Improving a Minibinder Against an Orf172 DNA-Binding Domain

The target is a bacteriophage T5 Orf172 DNA-binding domain-containing protein from Hyphomicrobiales, possibly just one domain of it. Its binding site combines helical surface with neighboring strands and loops, and the binder is a helical miniprotein of 94 residues. Every structure and binding outcome here is a prediction, with no measurement behind it.

Target sequence: MSGTIREAKLLRSSTIDQYYDTVWCIAASKYVAEYMIGYTRRPLKNRLSEYGRMHGYQYLVILSNGLKLDEAMQLERMLQERVKQDRKHTLFKKYCSHRREQRYFPSQGPTSVSPHEPVHSVYMAWWDQYT

Starting binder sequence: SDSLEFILRLIERLLSVAKEESYRQTLSAVEVALEAYEDQGIDENDEVYRFLRRIRDILKEFLSSAESSGSSSKAYAKIQRKLNREKERAEREQ

Backbone model:
């Protein structure tokens, strides 16, 4: 059964620590089975629906938006690297099992959008082990 | 448990890094997480959810005070007492 994907409140933060804390506060719940961090330029509703069907993730929160492509890629990388720093931490253990040892990104968004357009978002997606 | 470990580690960080900026950063993260949980329809008895609601209230009280009169040693002492009470609560759950 595909999950219902919900649009979440936009986080506005200027530091990596803020974004990391948000992820930690969410992932700490027993209702978060696995999560991932990614970026996209596609509309949130379509993107969330797609991830629910293709990857099993039911929920999504936007960590940062209004980013150019290189900014979104950099933020995503910094968060993922921070997660990888402590393999014993809950955040590493719950990170998407097929990605935490490797890097995998589906290419997202139409190629007609310039990489300089500030339309990219960095997100956290997860699924609930009780559904 | 991962939930209890998170609770204790967050409290310890707030106690050790006793700065307004740290409280603002934590509050922002907590508010986003609470909104995400409420949109998700989380069990209202979830341990992390209930903890985050209490921490939100504690941090908001301090920051509201700081906005009206600035941060004082009295305000810091008060939040320290509240955070220690939360730590004791979490340790009793062990």

Each variant makes substitutions in the best design so far, initially the starting binder, and is compared with it.

Variant 1. F6H replaces Phe6, which sits in the binder's first helix and rests against target Trp24, Cys25 and Ala28. Predicted binding is much weaker. Histidine keeps Trp24 and Cys25 but loses Ala28, and the binder shifts. A smaller, more polar ring probably suits this hydrophobic patch poorly.

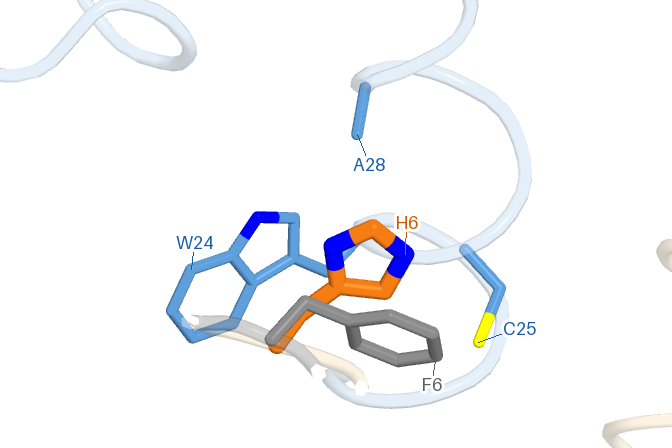
F6H by target Trp24, Cys25 and Ala28, with the old binder laid onto the new pose (old side chain gray, new orange, target residues blue). Each close-up shows one of several predicted models, with close polar atoms joined by dashes; the text counts only contacts that most of the models share.

Variant 2. I42V shortens a binder loop residue that lies against target Tyr31. The variant scores about level and is not kept. Valine still reaches Tyr31, so the extra carbon seems dispensable.

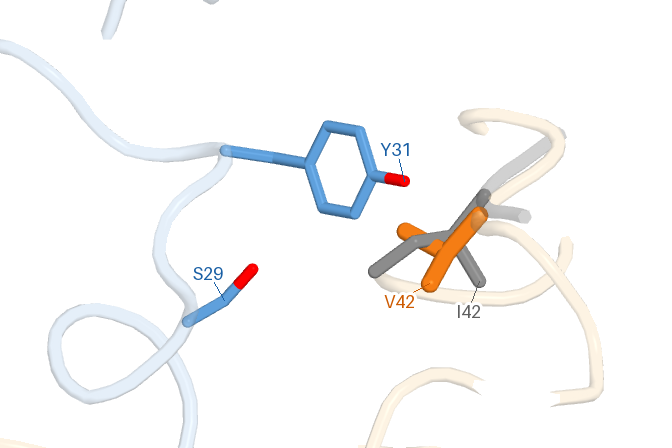
I42V beside target Ser29 and Tyr31.

Variant 3. F6R puts arginine in place of the ring that covers target Trp24, Cys25 and Ala28. This is a far poorer predicted binder, with no reliable placement on the target. A flexible, charged chain is presumably a bad match for that nonpolar surface.

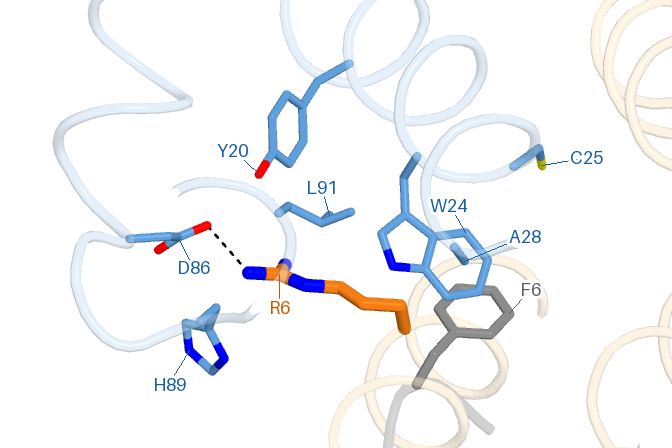
F6R near target Trp24, Cys25 and Ala28.

Variant 4. Y37E changes Tyr37 in the binder's second helix, which hydrogen-bonds to the backbone of target Cys25 and Ile26 and leans on Ile26 and Ser29. The variant is predicted to bind much more weakly. Glutamate engages only Ser29. It has no ring to cover Ile26 and cannot donate hydrogen bonds to backbone carbonyls, which likely explains the drop.

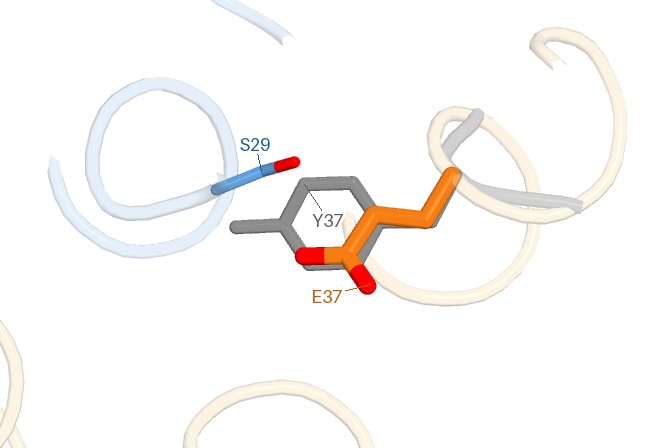
Y37E beside target Ser29, with the old binder laid onto the new pose.

Variant 5. F6W enlarges the binder's ring over target Trp24, Cys25 and Ala28. It scores far below the best design so far. Tryptophan lies against target Tyr20 and Trp24, leaving Cys25 and Ala28 behind. Aromatic character alone is apparently insufficient, and phenylalanine's size and shape seem to matter too.

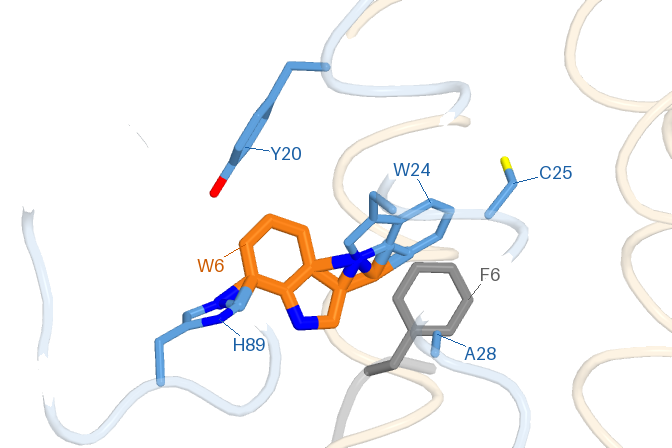
F6W with target Tyr20, Trp24, Cys25 and Ala28.

Variant 6. E5R, R13K, A33L and D39E arrive together. In the binder's first helix, Glu5 grazes target Thr90 and Arg13 forms a salt bridge with Asp21; in the second, Ala33 touches target Cys25 and Asp39 touches Arg6. Predicted binding is far weaker, and the binder's position becomes uncertain. Leucine might crowd Cys25, but no single substitution can be blamed.

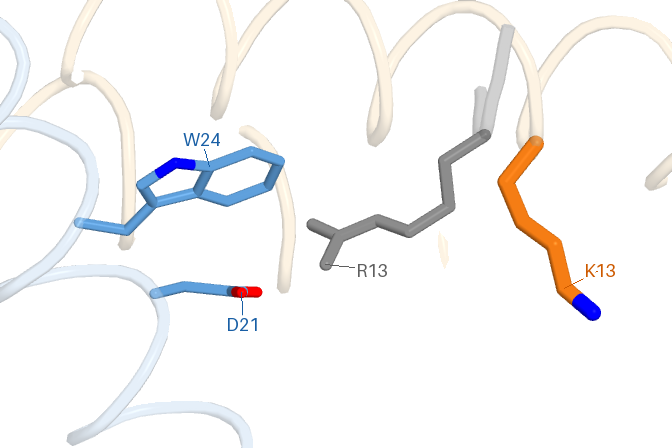
R13K near target Asp21 and Trp24, with the variant laid onto the earlier pose.

Variant 7. D43P replaces a binder loop aspartate that both hydrogen-bonds to and rests on target Tyr31. The variant is predicted to bind more tightly and becomes the best design so far. Proline gives up the hydrogen bond but stays against the ring. Binder Gln40 gains a hydrogen bond to the Tyr31 backbone while losing its packing on target Trp126, and binder Arg9 pairs with target Asp86. Proline may help by stiffening the loop and offering tyrosine a nonpolar face.

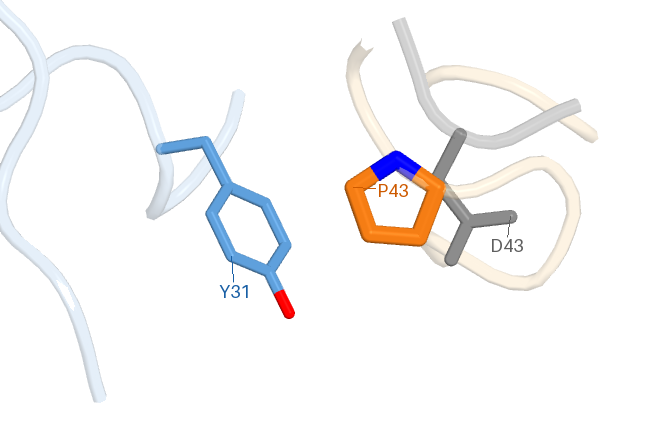
D43P beside target Tyr31.

Variant 8. F6Q, S28T, E35R and D46M are made on the design that now carries Pro43. Binder Phe6 covers the target's Trp24 patch, Ser28 hydrogen-bonds to the target's Lys9 backbone, Glu35 pairs with its Arg6, and Asp46 contacts its Ser29 and Tyr31. The result is a much poorer predicted binder whose placement is unresolved. Losing Phe6 could suffice, given the earlier variants, though the other substitutions may contribute.

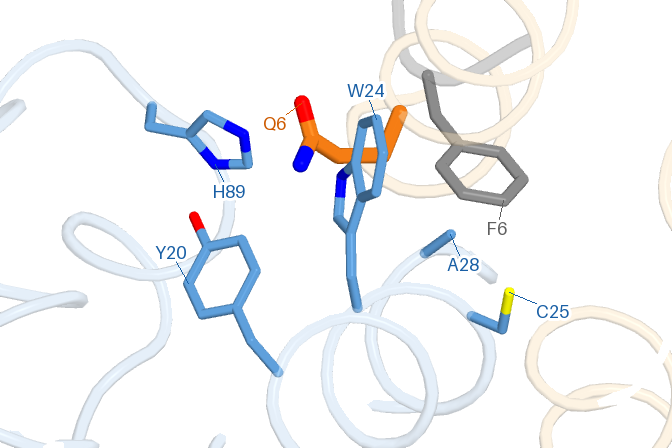
F6Q near target Trp24, Cys25 and Ala28, with the variant laid onto the earlier pose.

Variant 9. Q40D alters the end of the binder's second helix, where Gln40 lies on target Tyr59 and hydrogen-bonds to Trp126 and the Tyr31 backbone. Predicted binding weakens sharply. Aspartate hydrogen-bonds to Tyr59 and Trp126, but loses Tyr31 and sits close to target Asp128. Repulsion between the acids probably outweighs those bonds.

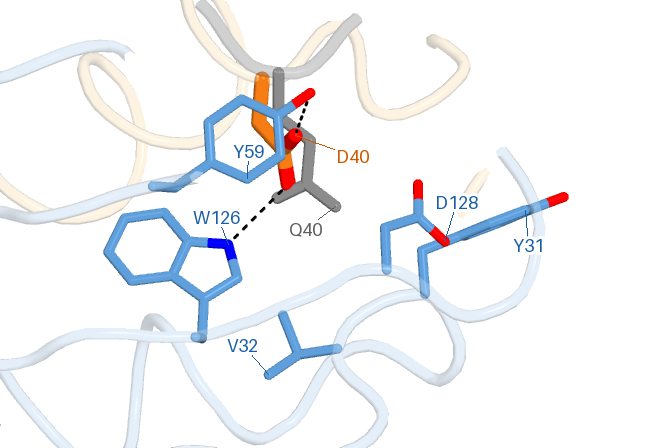
Q40D among target Tyr31, Tyr59, Trp126 and Asp128.

Variant 10. S28A removes the second-helix hydroxyl that bonds to the backbone of target Lys9. Predicted binding is essentially unchanged, and serine stays. Alanine only brushes target Lys9, Leu11 and Gln18, suggesting that the hydrogen bond adds little.

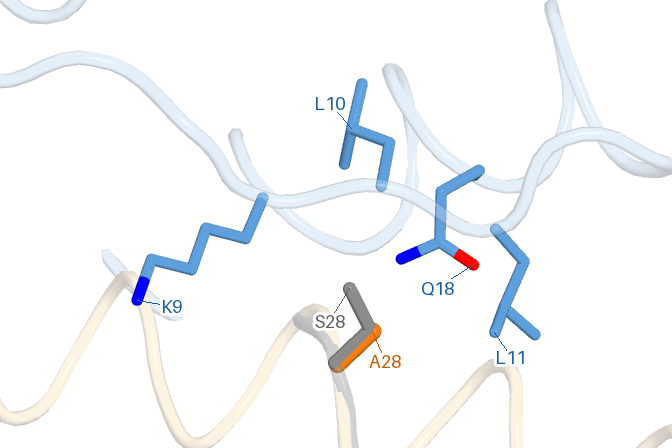
S28A near target Lys9, Leu11 and Gln18.

Variant 11. E35Q neutralizes a second-helix glutamate that forms a salt bridge with target Arg6. It scores on a par with the best design so far and is set aside. Glutamine still lies against Arg6, so the charge appears optional, perhaps because binder Asp39 also pairs with that arginine.

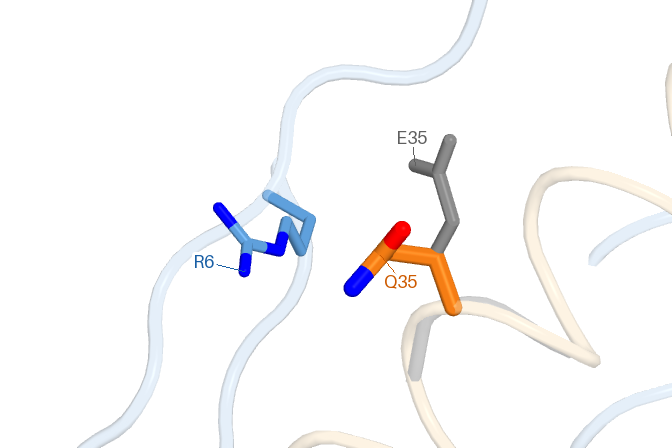
E35Q beside target Arg6.

Variant 12. R9M replaces binder Arg9, which runs along target Trp24, pairs with Asp86 and hydrogen-bonds to His89. The variant is neither a better nor a poorer predicted binder, and arginine stays. Methionine retains only the Trp24 contact, so the polar links seem expendable.

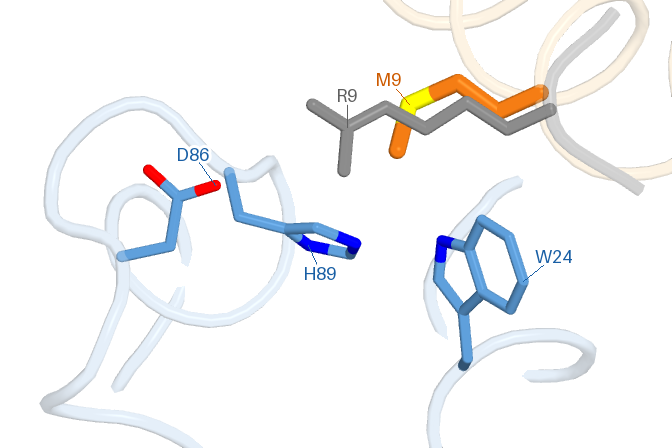
R9M with target Trp24, Asp86 and His89.

Variant 13. V30Y, A36L, Y37L and D39R all fall in the binder's second helix. Val30 skims target Cys25, Ala36 touches Trp126, Tyr37 bonds to the backbone of Cys25, Ile26 and Ser29, and Asp39 pairs with Arg6. The combination is predicted to bind far more weakly. Binder Tyr30 and Leu36 add packing, but Leu37 hardly reaches the target and Arg39 faces the like-charged target Arg6. Either defect could be responsible.

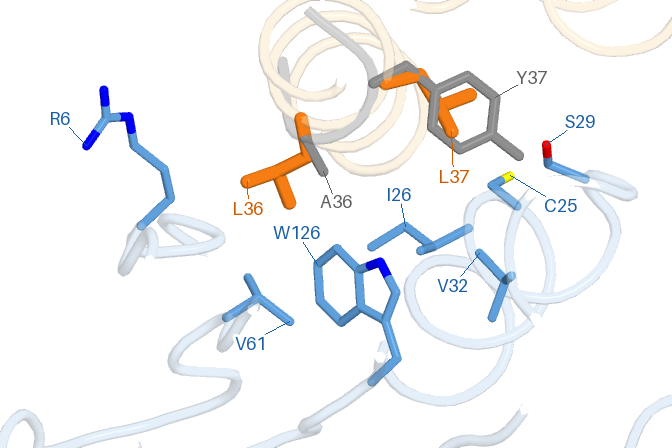
Y37L and A36L near target Arg6, Cys25, Ile26, Ser29 and Trp126.

Variant 14. E5K, Q25N, Y37F and D46M change binder residues that respectively graze target Thr90, contact Gln18, bond to the backbone around Ile26, and touch Ser29 and Tyr31. The variant scores far below the best design so far, and no dependable pose emerges. Phenylalanine lacks Tyr37's hydrogen-bonding hydroxyl, a plausible cause that this combination cannot isolate.

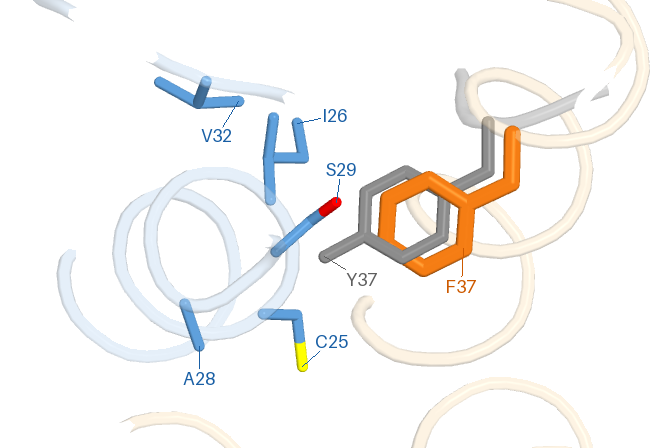
Y37F near target Cys25, Ile26 and Ser29.

Variant 15. V48I lengthens a residue of the binder's third helix that sits against target Ala28 and Ser29. Predicted binding holds steady, and the substitution is not adopted. Isoleucine touches the same residues, so a little more hydrocarbon seems to offer nothing.

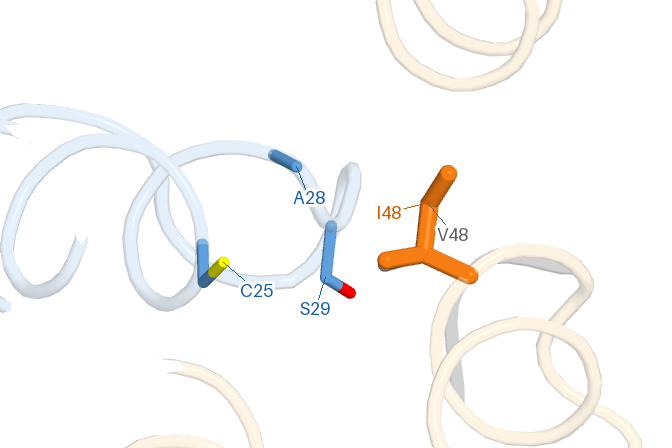
V48I beside target Cys25, Ala28 and Ser29.

Variant 16. V30I enlarges a second-helix valine that only skims target Cys25. Predicted binding is much weaker. Isoleucine makes the same faint contact, while binder Asp46 loses its hold on target Ser29 and Tyr31. The local contacts do not explain so large a drop.

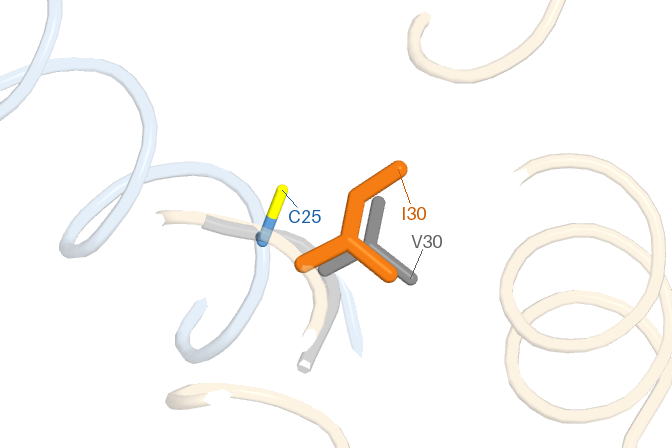
V30I near target Cys25.

Variant 17. E5Q, A36Y, Y37R and D46E are combined. Binder Glu5 lies just within reach of target Thr90, Ala36 touches Trp126, Tyr37 bonds to the backbone around Ile26, and Asp46 contacts Ser29 and Tyr31. This is a much poorer predicted binder. Binder Tyr36 spreads over target Val32, Tyr59, Trp126 and Asp128, but Arg37 merely brushes Ser29 and the whole binder shifts. Losing Tyr37 is again a likely contributor, and the bulky Tyr36 may be another.

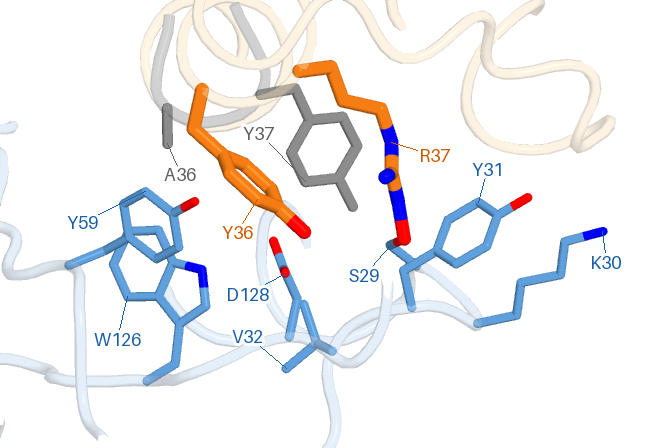
Y37R and A36Y near target Ser29, Val32, Tyr59, Trp126 and Asp128.

Variant 18. S22D, A29I, Q40M and V48H are introduced together. Binder Ser22 has no lasting target contact, Ala29 touches target Asp21 and Thr22, Gln40 engages Tyr31, Tyr59 and Trp126, and Val48 meets Ala28 and Ser29. The variant scores above the best design so far and replaces it. Binder Asp22 stays clear of the target, while Ile29 extends to target Leu10 and Cys25. Met40 nestles among target Tyr31, Tyr59, Trp126 and Asp128 without bringing a charge, and His48 adds a hydrogen bond to the Cys25 backbone. Fuller packing and that bond may explain the gain, but the credit belongs to the set.

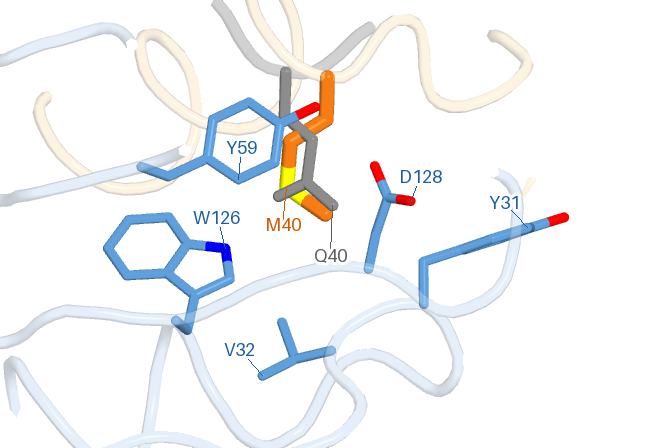
Q40M among target Tyr31, Tyr59, Trp126 and Asp128.

The best design overall carries S22D, A29I, Q40M, D43P and V48H. It is predicted to bind far more tightly than the starting binder, with a confidently modelled interface.

Final binder sequence: SDSLEFILRLIERLLSVAKEEDYRQTLSIVEVALEAYEDMGIPENDEHYRFLRRIRDILKEFLSSAESSGSSSKAYAKIQRKLNREKERAEREQ

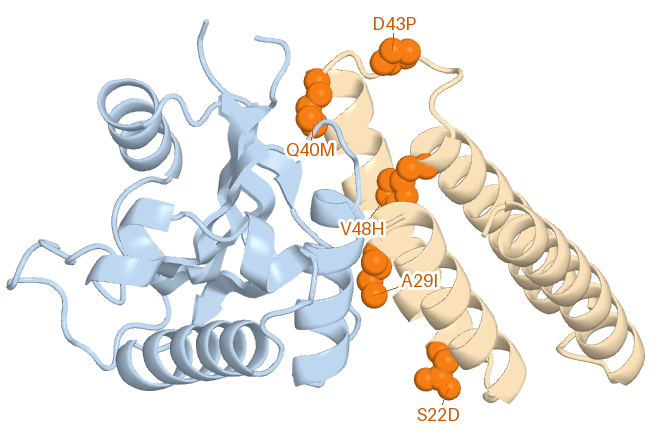
The final complex, with the target pale blue, the binder pale orange and side chains that differ from the start as orange spheres.

Against this target, the predictions favor a close fit around the helix bearing Trp24, Cys25 and Ile26. Binder position 6 prefers phenylalanine over the polar, charged and larger alternatives tried. Position 37 prefers tyrosine, which combines packing with hydrogen bonds to the target's backbone. In the binder's loop, proline at 43 is favored against target Tyr31. Isoleucine at 29, methionine at 40 and histidine at 48 are supported as a group, alongside Asp22, pointing to fuller nonpolar packing and an added backbone hydrogen bond.

The polar contacts of binder positions 9, 28 and 35 can each be given up with little predicted effect, and position 42 accepts valine. The predictions argue against replacing binder Phe6 or Tyr37, enlarging Val30, or placing an acid at 40 beside target Asp128. More tentatively, they also disfavor a positive charge facing target Arg6.